Student: The target is an antibiotic biosynthesis monooxygenase from a Solirubrobacterales bacterium. Its sequence is: MAGGGVVHIPWYATLFRGERFEEAIQEIAPIALRYGATEYQVYRARDDQYKFLQMAQFDDKLDFERYWLGEEFVSWRSEYSSWYQVPVIYGFTDLITRGGLGREEHRSDGDQRAAVS

The starting design is a 64-residue minibinder: SSEIMKEYKRLKKEVASFTPEQREFFAANGYPVDPKEAISNFLIEEYGPDNPEVQEIIKILEAQ

In silico complex, binder last:
Amino acid sequence: MAGGGVVHIPWYATLFRGERFEEAIQEIAPIALRYGATEYQVYRARDDQYKFLQMAQFDDKLDFERYWLGEEFVSWRSEYSSWYQVPVIYGFTDLITRGGLGREEHRSDGDQRAAVS
Amino acid sequence: SSEIMKEYKRLKKEVASFTPEQREFFAANGYPVDPKEAISNFLIEEYGPDNPEVQEIIKILEAQ
């Protein structure tokens, strides 16, 4: 598959469960790495504290499906089912472009000695 | 416990910060429009109707 895939999982917390959801999502989001994700992020919207966006990069959609339908995520969704609104509808997209500032590592103990501009 | 009182204070601030859009969304999804009822229902669901601190907070809410 040319280019990477990115899954977008929008979540909406149930009334008063924004902080609970924020803590709970941190249990399952990193697990994506064990299923083949190369990175993940979870964002909480500034203009609506109930709105969250989980993202993970998967080169293979089948790896995401194993994560989403696997025992760990299924159990997590069951355990926290009262903390988020349903249905949860994910999207899977192809990466068209990405960018960033390619810069030398900023000062830290190990990174400064290995830094390359 | 002090944790339930801290949560009650957080919920008060949260309700005060709701946008009209959020209020409409939650009302459409079956949550009480009245903030006092919404907070009371949440605390009862999370900590039980027989929890003494929950009942203390409910009395405070009813007195307002």

What is the site like?

Tutor: It is mostly loops. The target's Y12, L15, F16 and Y50 offer hydrophobic surface, R17, E19, R20 and D48 carry charge, and T14, Q49, S82 and Q85 add polar groups. All structures and binding outcomes here are computer predictions, not measurements.

Student: Each mutant is built on the best design so far, the baseline, and compared with it. Which way does F26V+A38F shift affinity?

Tutor: Sharply downward, in the prediction. In the baseline, the binder's F26 on helix 2 rests against target Y12, L15 and Y50, and its A38 on helix 3 meets target F16. The mutant cannot be placed reliably. Valine may leave a hollow, or phenylalanine may crowd F16.

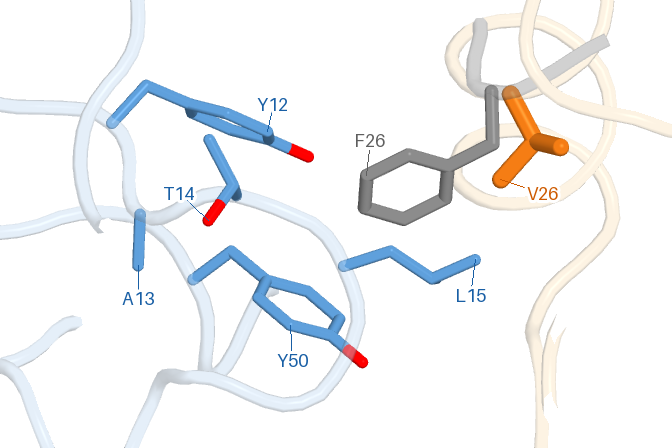
Binder swap F26V, with the old side chain gray, the new one orange, and target residues including Y12, L15 and Y50 blue. Here and below, any dashes link polar atoms that lie close in one sampled model; the description keeps to bonds found in a majority of the models.

Student: Does R10A+F26Y weaken or strengthen the grip?

Tutor: It weakens the predicted grip. Alanine on helix 1 gives up a salt bridge to target E19, though it also removes a like charge near target R20. The new tyrosine keeps target L15 and Y50 but trades Y12 for T14. Either the missing bridge or the added hydroxyl could be responsible.

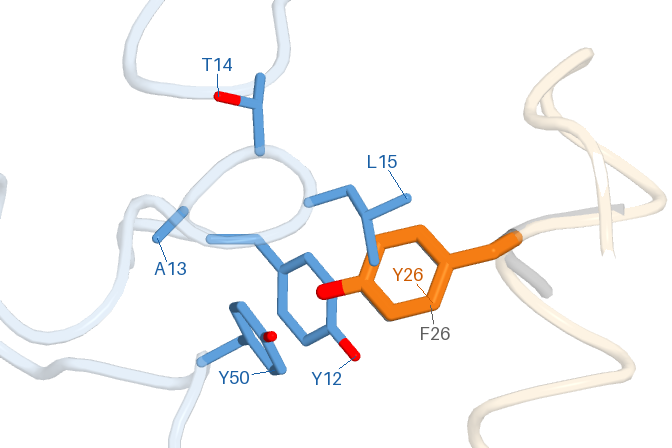
Binder swap F26Y beside target Y12, T14, L15 and Y50.

Student: Say we put E7S+L11F+Y31W into the binder. Gain, loss or no real change?

Tutor: A predicted loss. Serine on helix 1 drops the salt bridge to target R20. The binder's F11 still meets target F16, and its loop residue W31 touches target T14 as well as L15. Elsewhere a contact with target Q85 appears, but others go, including binder E46's bridge to target R17, so the larger rings may shift the fit.

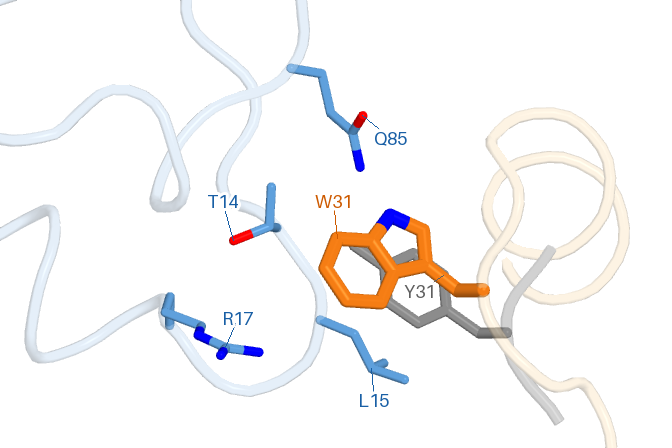
Binder swap Y31W with target T14, L15, R17 and Q85.

Student: In which direction does F18S+A38P move affinity?

Tutor: Expected affinity falls steeply. The binder's F18, in the loop after helix 1, normally covers target L15 and Y50, which a small polar serine could hardly do. Proline may also distort helix 3 where it faces target F16. Both are inferences, since no dependable bound arrangement emerges.

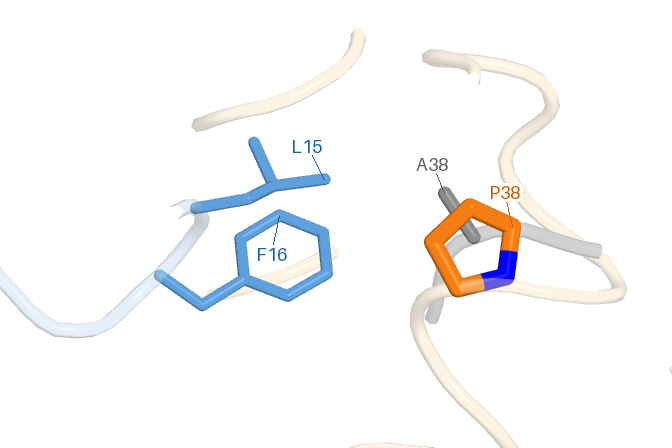
Binder swap A38P near target L15 and F16.

Student: Is the grip stronger or weaker with F26Y+Y31F+E46N?

Tutor: Much weaker, as modelled. In the baseline, binder E46 on helix 3 pairs with target R17 and R20, and neutral asparagine cannot form salt bridges. The other swaps add a hydroxyl to one ring and remove it from another, both beside target L15. The mutant's position is too uncertain to tell what matters most.

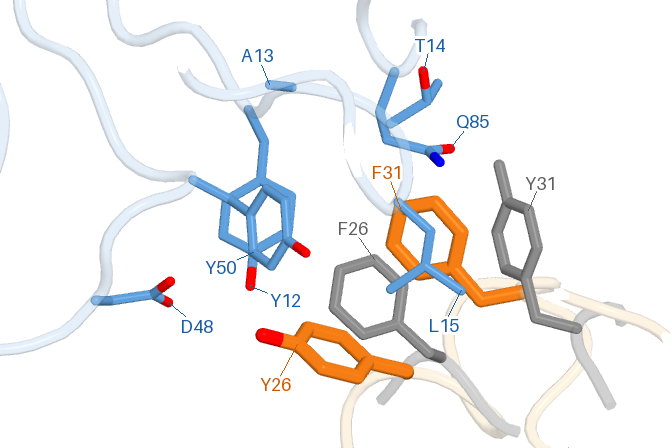
Binder swaps F26Y+Y31F among target Y12, L15, Y50 and Q85.

Student: Suppose we introduce E7I+L11I+F42W. Does binding gain or lose?

Tutor: It is predicted to lose. Binder I11 still touches target F16, and W42 on helix 3 lies against target F16 and R17 as phenylalanine does. Target R20, however, loses its salt bridge from binder E7 and its hydrogen bond from binder Y47, which may explain the drop. Binder Q22 also lets go of target Q49.

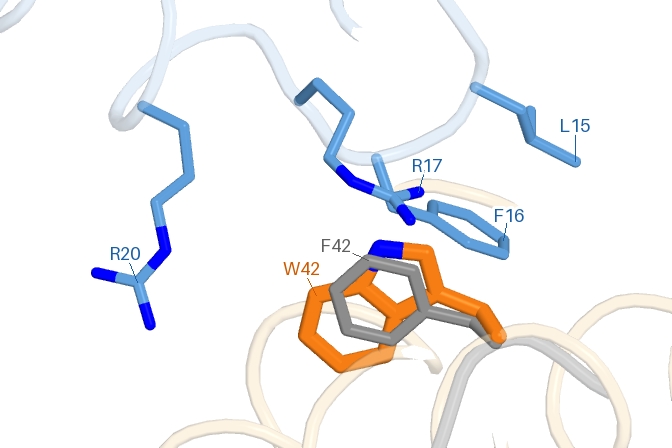
Binder swap F42W alongside target F16, R17 and R20.

Student: Where does V15S+F42I send affinity?

Tutor: Far downward, by the prediction. The binder's V15 and F42 flank target F16 from helices 1 and 3. No trustworthy complex emerges for the mutant, but a polar serine and a smaller, branched isoleucine plausibly spoil the hydrophobic pocket around that ring.

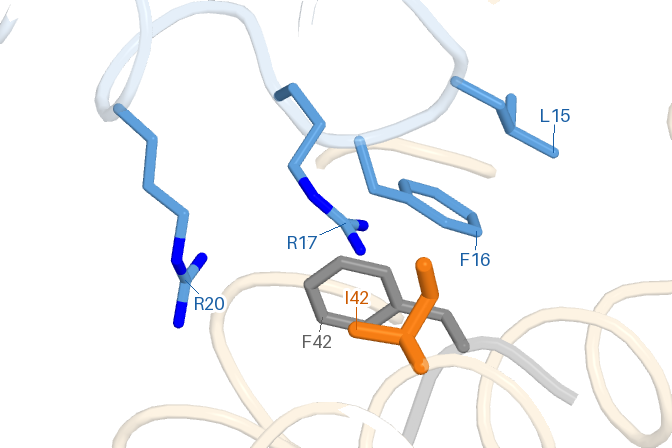
Binder swap F42I with target L15, F16, R17 and R20.

Student: Does V15L+E46L+Y47M tighten or loosen the hold?

Tutor: It loosens the computed hold. Leucine at binder position 15 keeps contact with target F16. On helix 3, though, L46 only grazes target R20, the salt bridges to R17 and R20 are gone, and methionine lacks tyrosine's hydrogen bond to R20. These arginines seem to prefer acidic or polar partners.

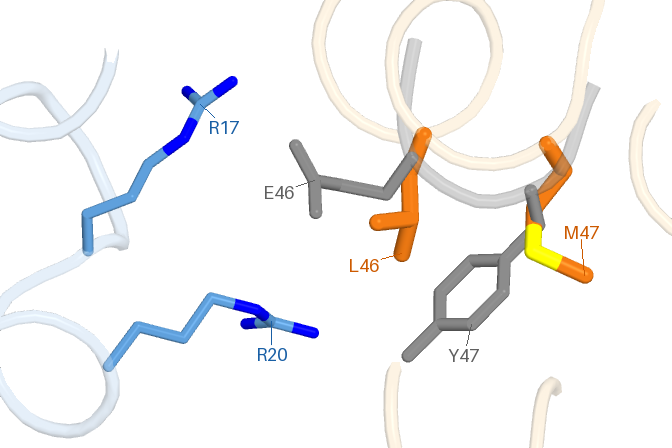
Binder swaps E46L+Y47M near target R17 and R20.

Student: Say we make Y31Q+E45V. Gain, loss or neither?

Tutor: A modelled loss. Glutamine stays against target L15 and adds hydrogen bonds to its backbone and to target Q85. Valine on helix 3 merely brushes target R17, where glutamate forms a salt bridge. The new bonds may not repay that loss, since polar groups must shed water to make them.

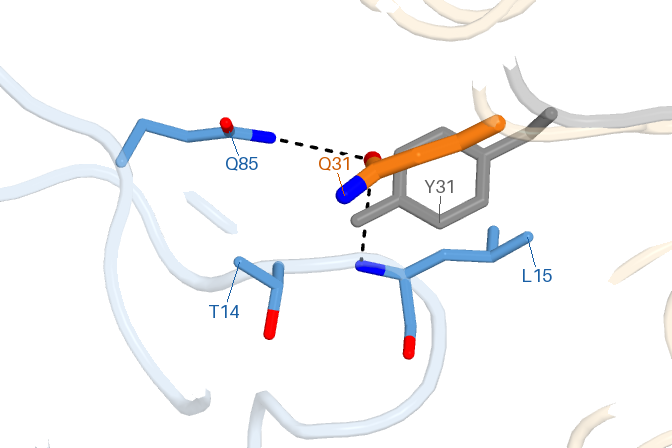
Binder swap Y31Q beside target T14, L15 and Q85.

Student: Which way does affinity go with F18L+F42L+E45K?

Tutor: It is expected to drop. Binder L18 retains target L15 and Y50, but L42 keeps only target F16, leaving R17. Lysine reverses the charge at position 45, ending the bridge to R17 and just skimming target S82. Some packing appears elsewhere, while binder E7 and Y47 release target R20. Neglected arginines are again a plausible cause.

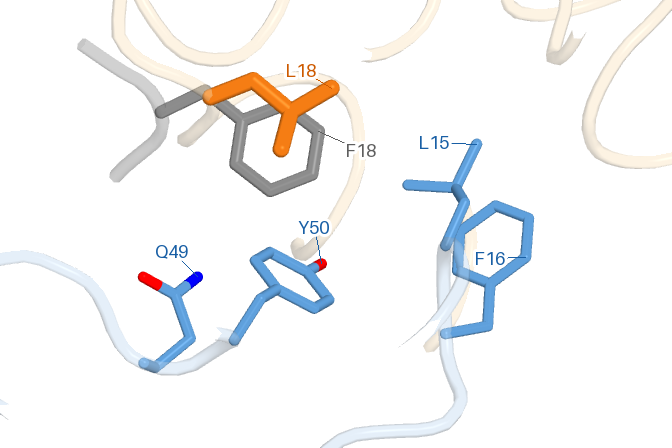
Binder swap F18L with target L15, F16, Q49 and Y50.

Student: Does F18L+F25E+D34E weaken or strengthen the grip?

Tutor: It strengthens the predicted grip, and this mutant becomes the baseline. Binder L18 holds target L15 and Y50. On helix 2, E25 stays against target Y12 and turns simple contact with Q85 into a hydrogen bond. Loop position 34 has no lasting target contact either way.

The binder's E14, Q22 and F26 gain packing with target F16, Y50 and T14 respectively, while its Y31 leaves L15 and its Y47 loses the bond to R20. The same gains appear in the previous mutant, so leucine may let the surfaces settle closer, but no swap can be credited alone.

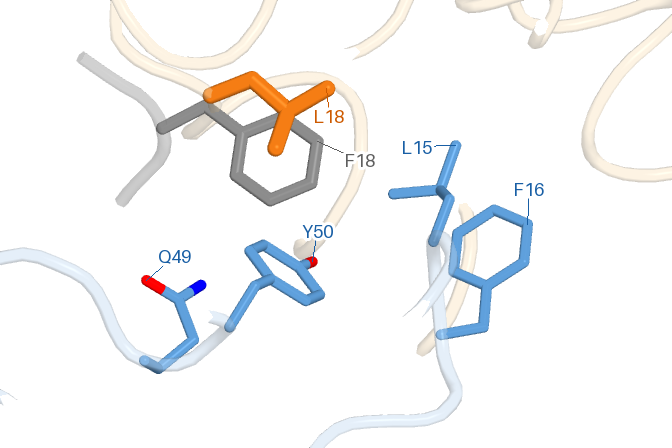
Binder swap F18L shown against target L15, F16 and Y50.

Student: Say we add K9R+L11A to that baseline. Gain, loss or no real change?

Tutor: No real change in predicted binding, so neither swap is kept. Both lie on helix 1. Position 9 makes no steady contact as lysine or arginine, and alanine at 11 still reaches target F16, suggesting that leucine's bulk is dispensable.

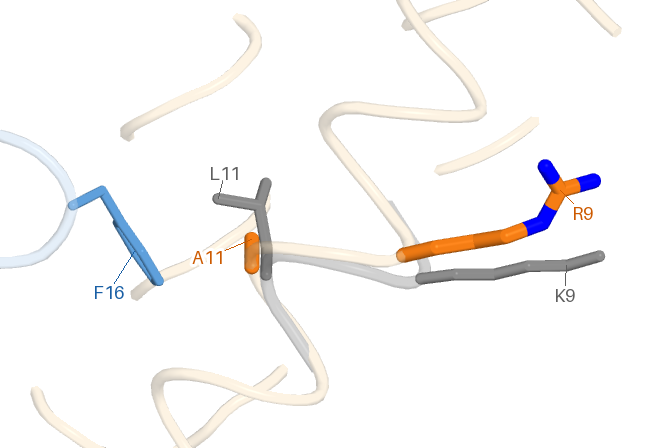
Binder swaps K9R+L11A with target F16.

Student: In which direction does L11A+Y31T shift affinity?

Tutor: Upward, as computed, and both swaps join the baseline. Binder A11 again meets target F16. The baseline's Y31 lies against target T14 and Q85, whereas threonine restores contact with L15, perhaps because a compact side chain fits this loop better. The previous mutant hints that Y31T matters more, though it is never tested alone.

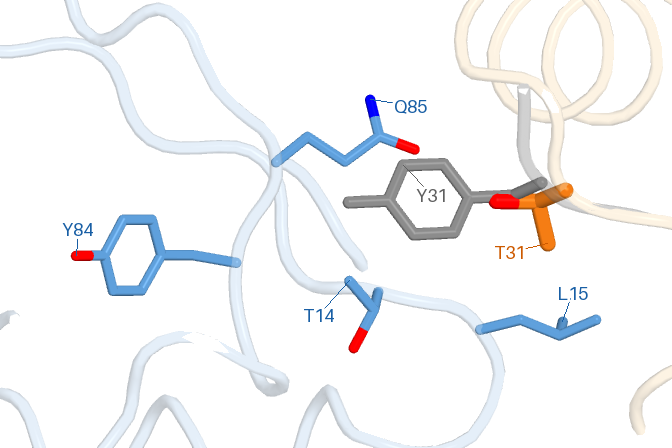
Binder swap Y31T near target T14, L15, Y84 and Q85.

Student: Is the hold firmer or looser with A38W+F42L+E46W?

Tutor: Far looser, in the prediction. Binder W38 reaches target L15 as well as F16, but L42 loses target R17 and R20, and W46 leans on R20 without glutamate's salt bridges. Binder E7 also parts from R20, and T31 from L15. The added bulk on helix 3 may displace the binder while charge pairing is stripped away.

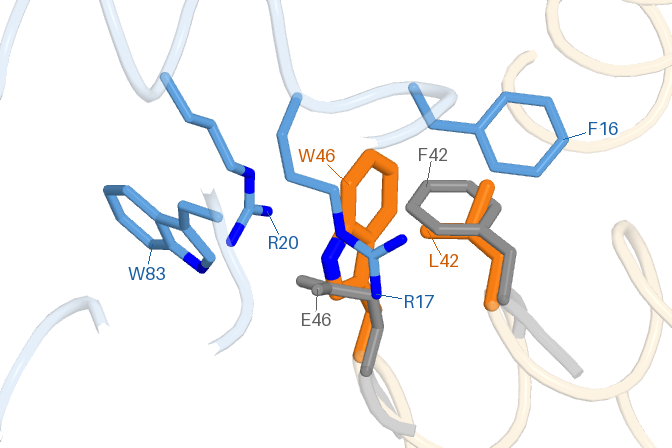
Binder swaps F42L+E46W with target F16, R17, R20 and W83.

Student: Suppose we build in E14L+F26A. Gain or loss?

Tutor: A large predicted loss. In the baseline, binder E14 on helix 1 hydrogen-bonds to target Y50 and the backbone of F16, while binder F26 spans target Y12, T14, L15, Y50 and Q85. Leucine cannot make those bonds, and alanine cannot cover that surface. Either could be why the mutant finds no convincing placement.

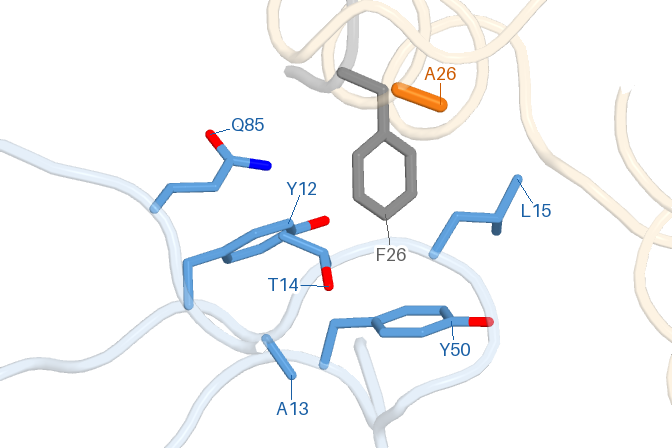
Binder swap F26A among target Y12, T14, L15, Y50 and Q85.

Student: Does F26K+I39V strengthen or weaken the grip?

Tutor: It greatly weakens the modelled grip. Lysine keeps target L15 and Y50 and hydrogen-bonds to the backbone of A13, but abandons Y12, T14 and Q85. Position 39 on helix 3 only brushes target F16 before and after, so replacing the ring with a flexible, charged chain is the likelier cause.

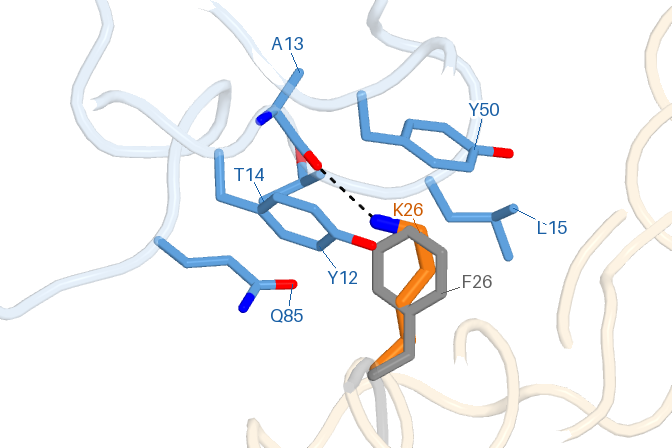
Binder swap F26K beside target Y12, A13, L15 and Y50.

Student: Which design comes out best overall?

Tutor: The one carrying L11A+F18L+F25E+Y31T+D34E. It is predicted to bind far better than the start, with a confidently modelled interface. Its sequence is: SSEIMKEYKRAKKEVASLTPEQREEFAANGTPVEPKEAISNFLIEEYGPDNPEVQEIIKILEAQ

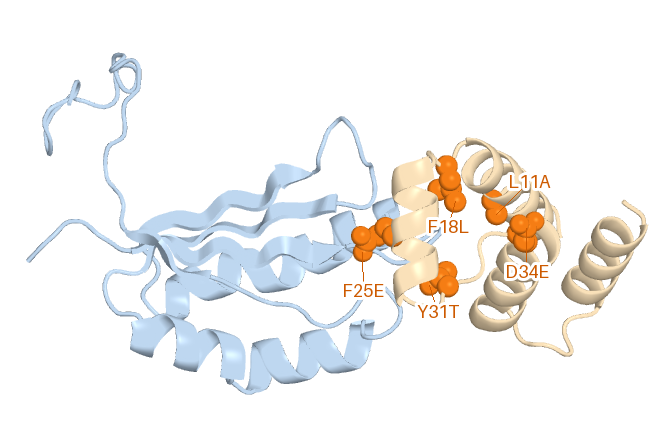
The whole final complex, with the target pale blue, the binder pale orange, and side chains that differ from the start as orange spheres.

Student: So what does this target want from a binder?

Tutor: The predictions favor a fitted hydrophobic center with acidic edges, although the swaps come in groups, so each preference is an inference. Binder A11, V15, A38 and F42 surround target F16, with position 38 best left small and 42 left as phenylalanine. Binder L18 and F26 cover target L15 and Y50, with compact T31 also beside L15. Every mutant replacing F26 or F42 fares worse.

Around that center, they favor glutamates at binder positions 7, 45 and 46 facing target R17 and R20. Hydrogen bonds run from binder E14 to target F16 and Y50, from Q22 to target D48 and Q49, and from E25 to target Q85. They argue against serine in the hydrophobic center, large rings or proline at 38, and neutral or positive replacements for the glutamates facing the arginines.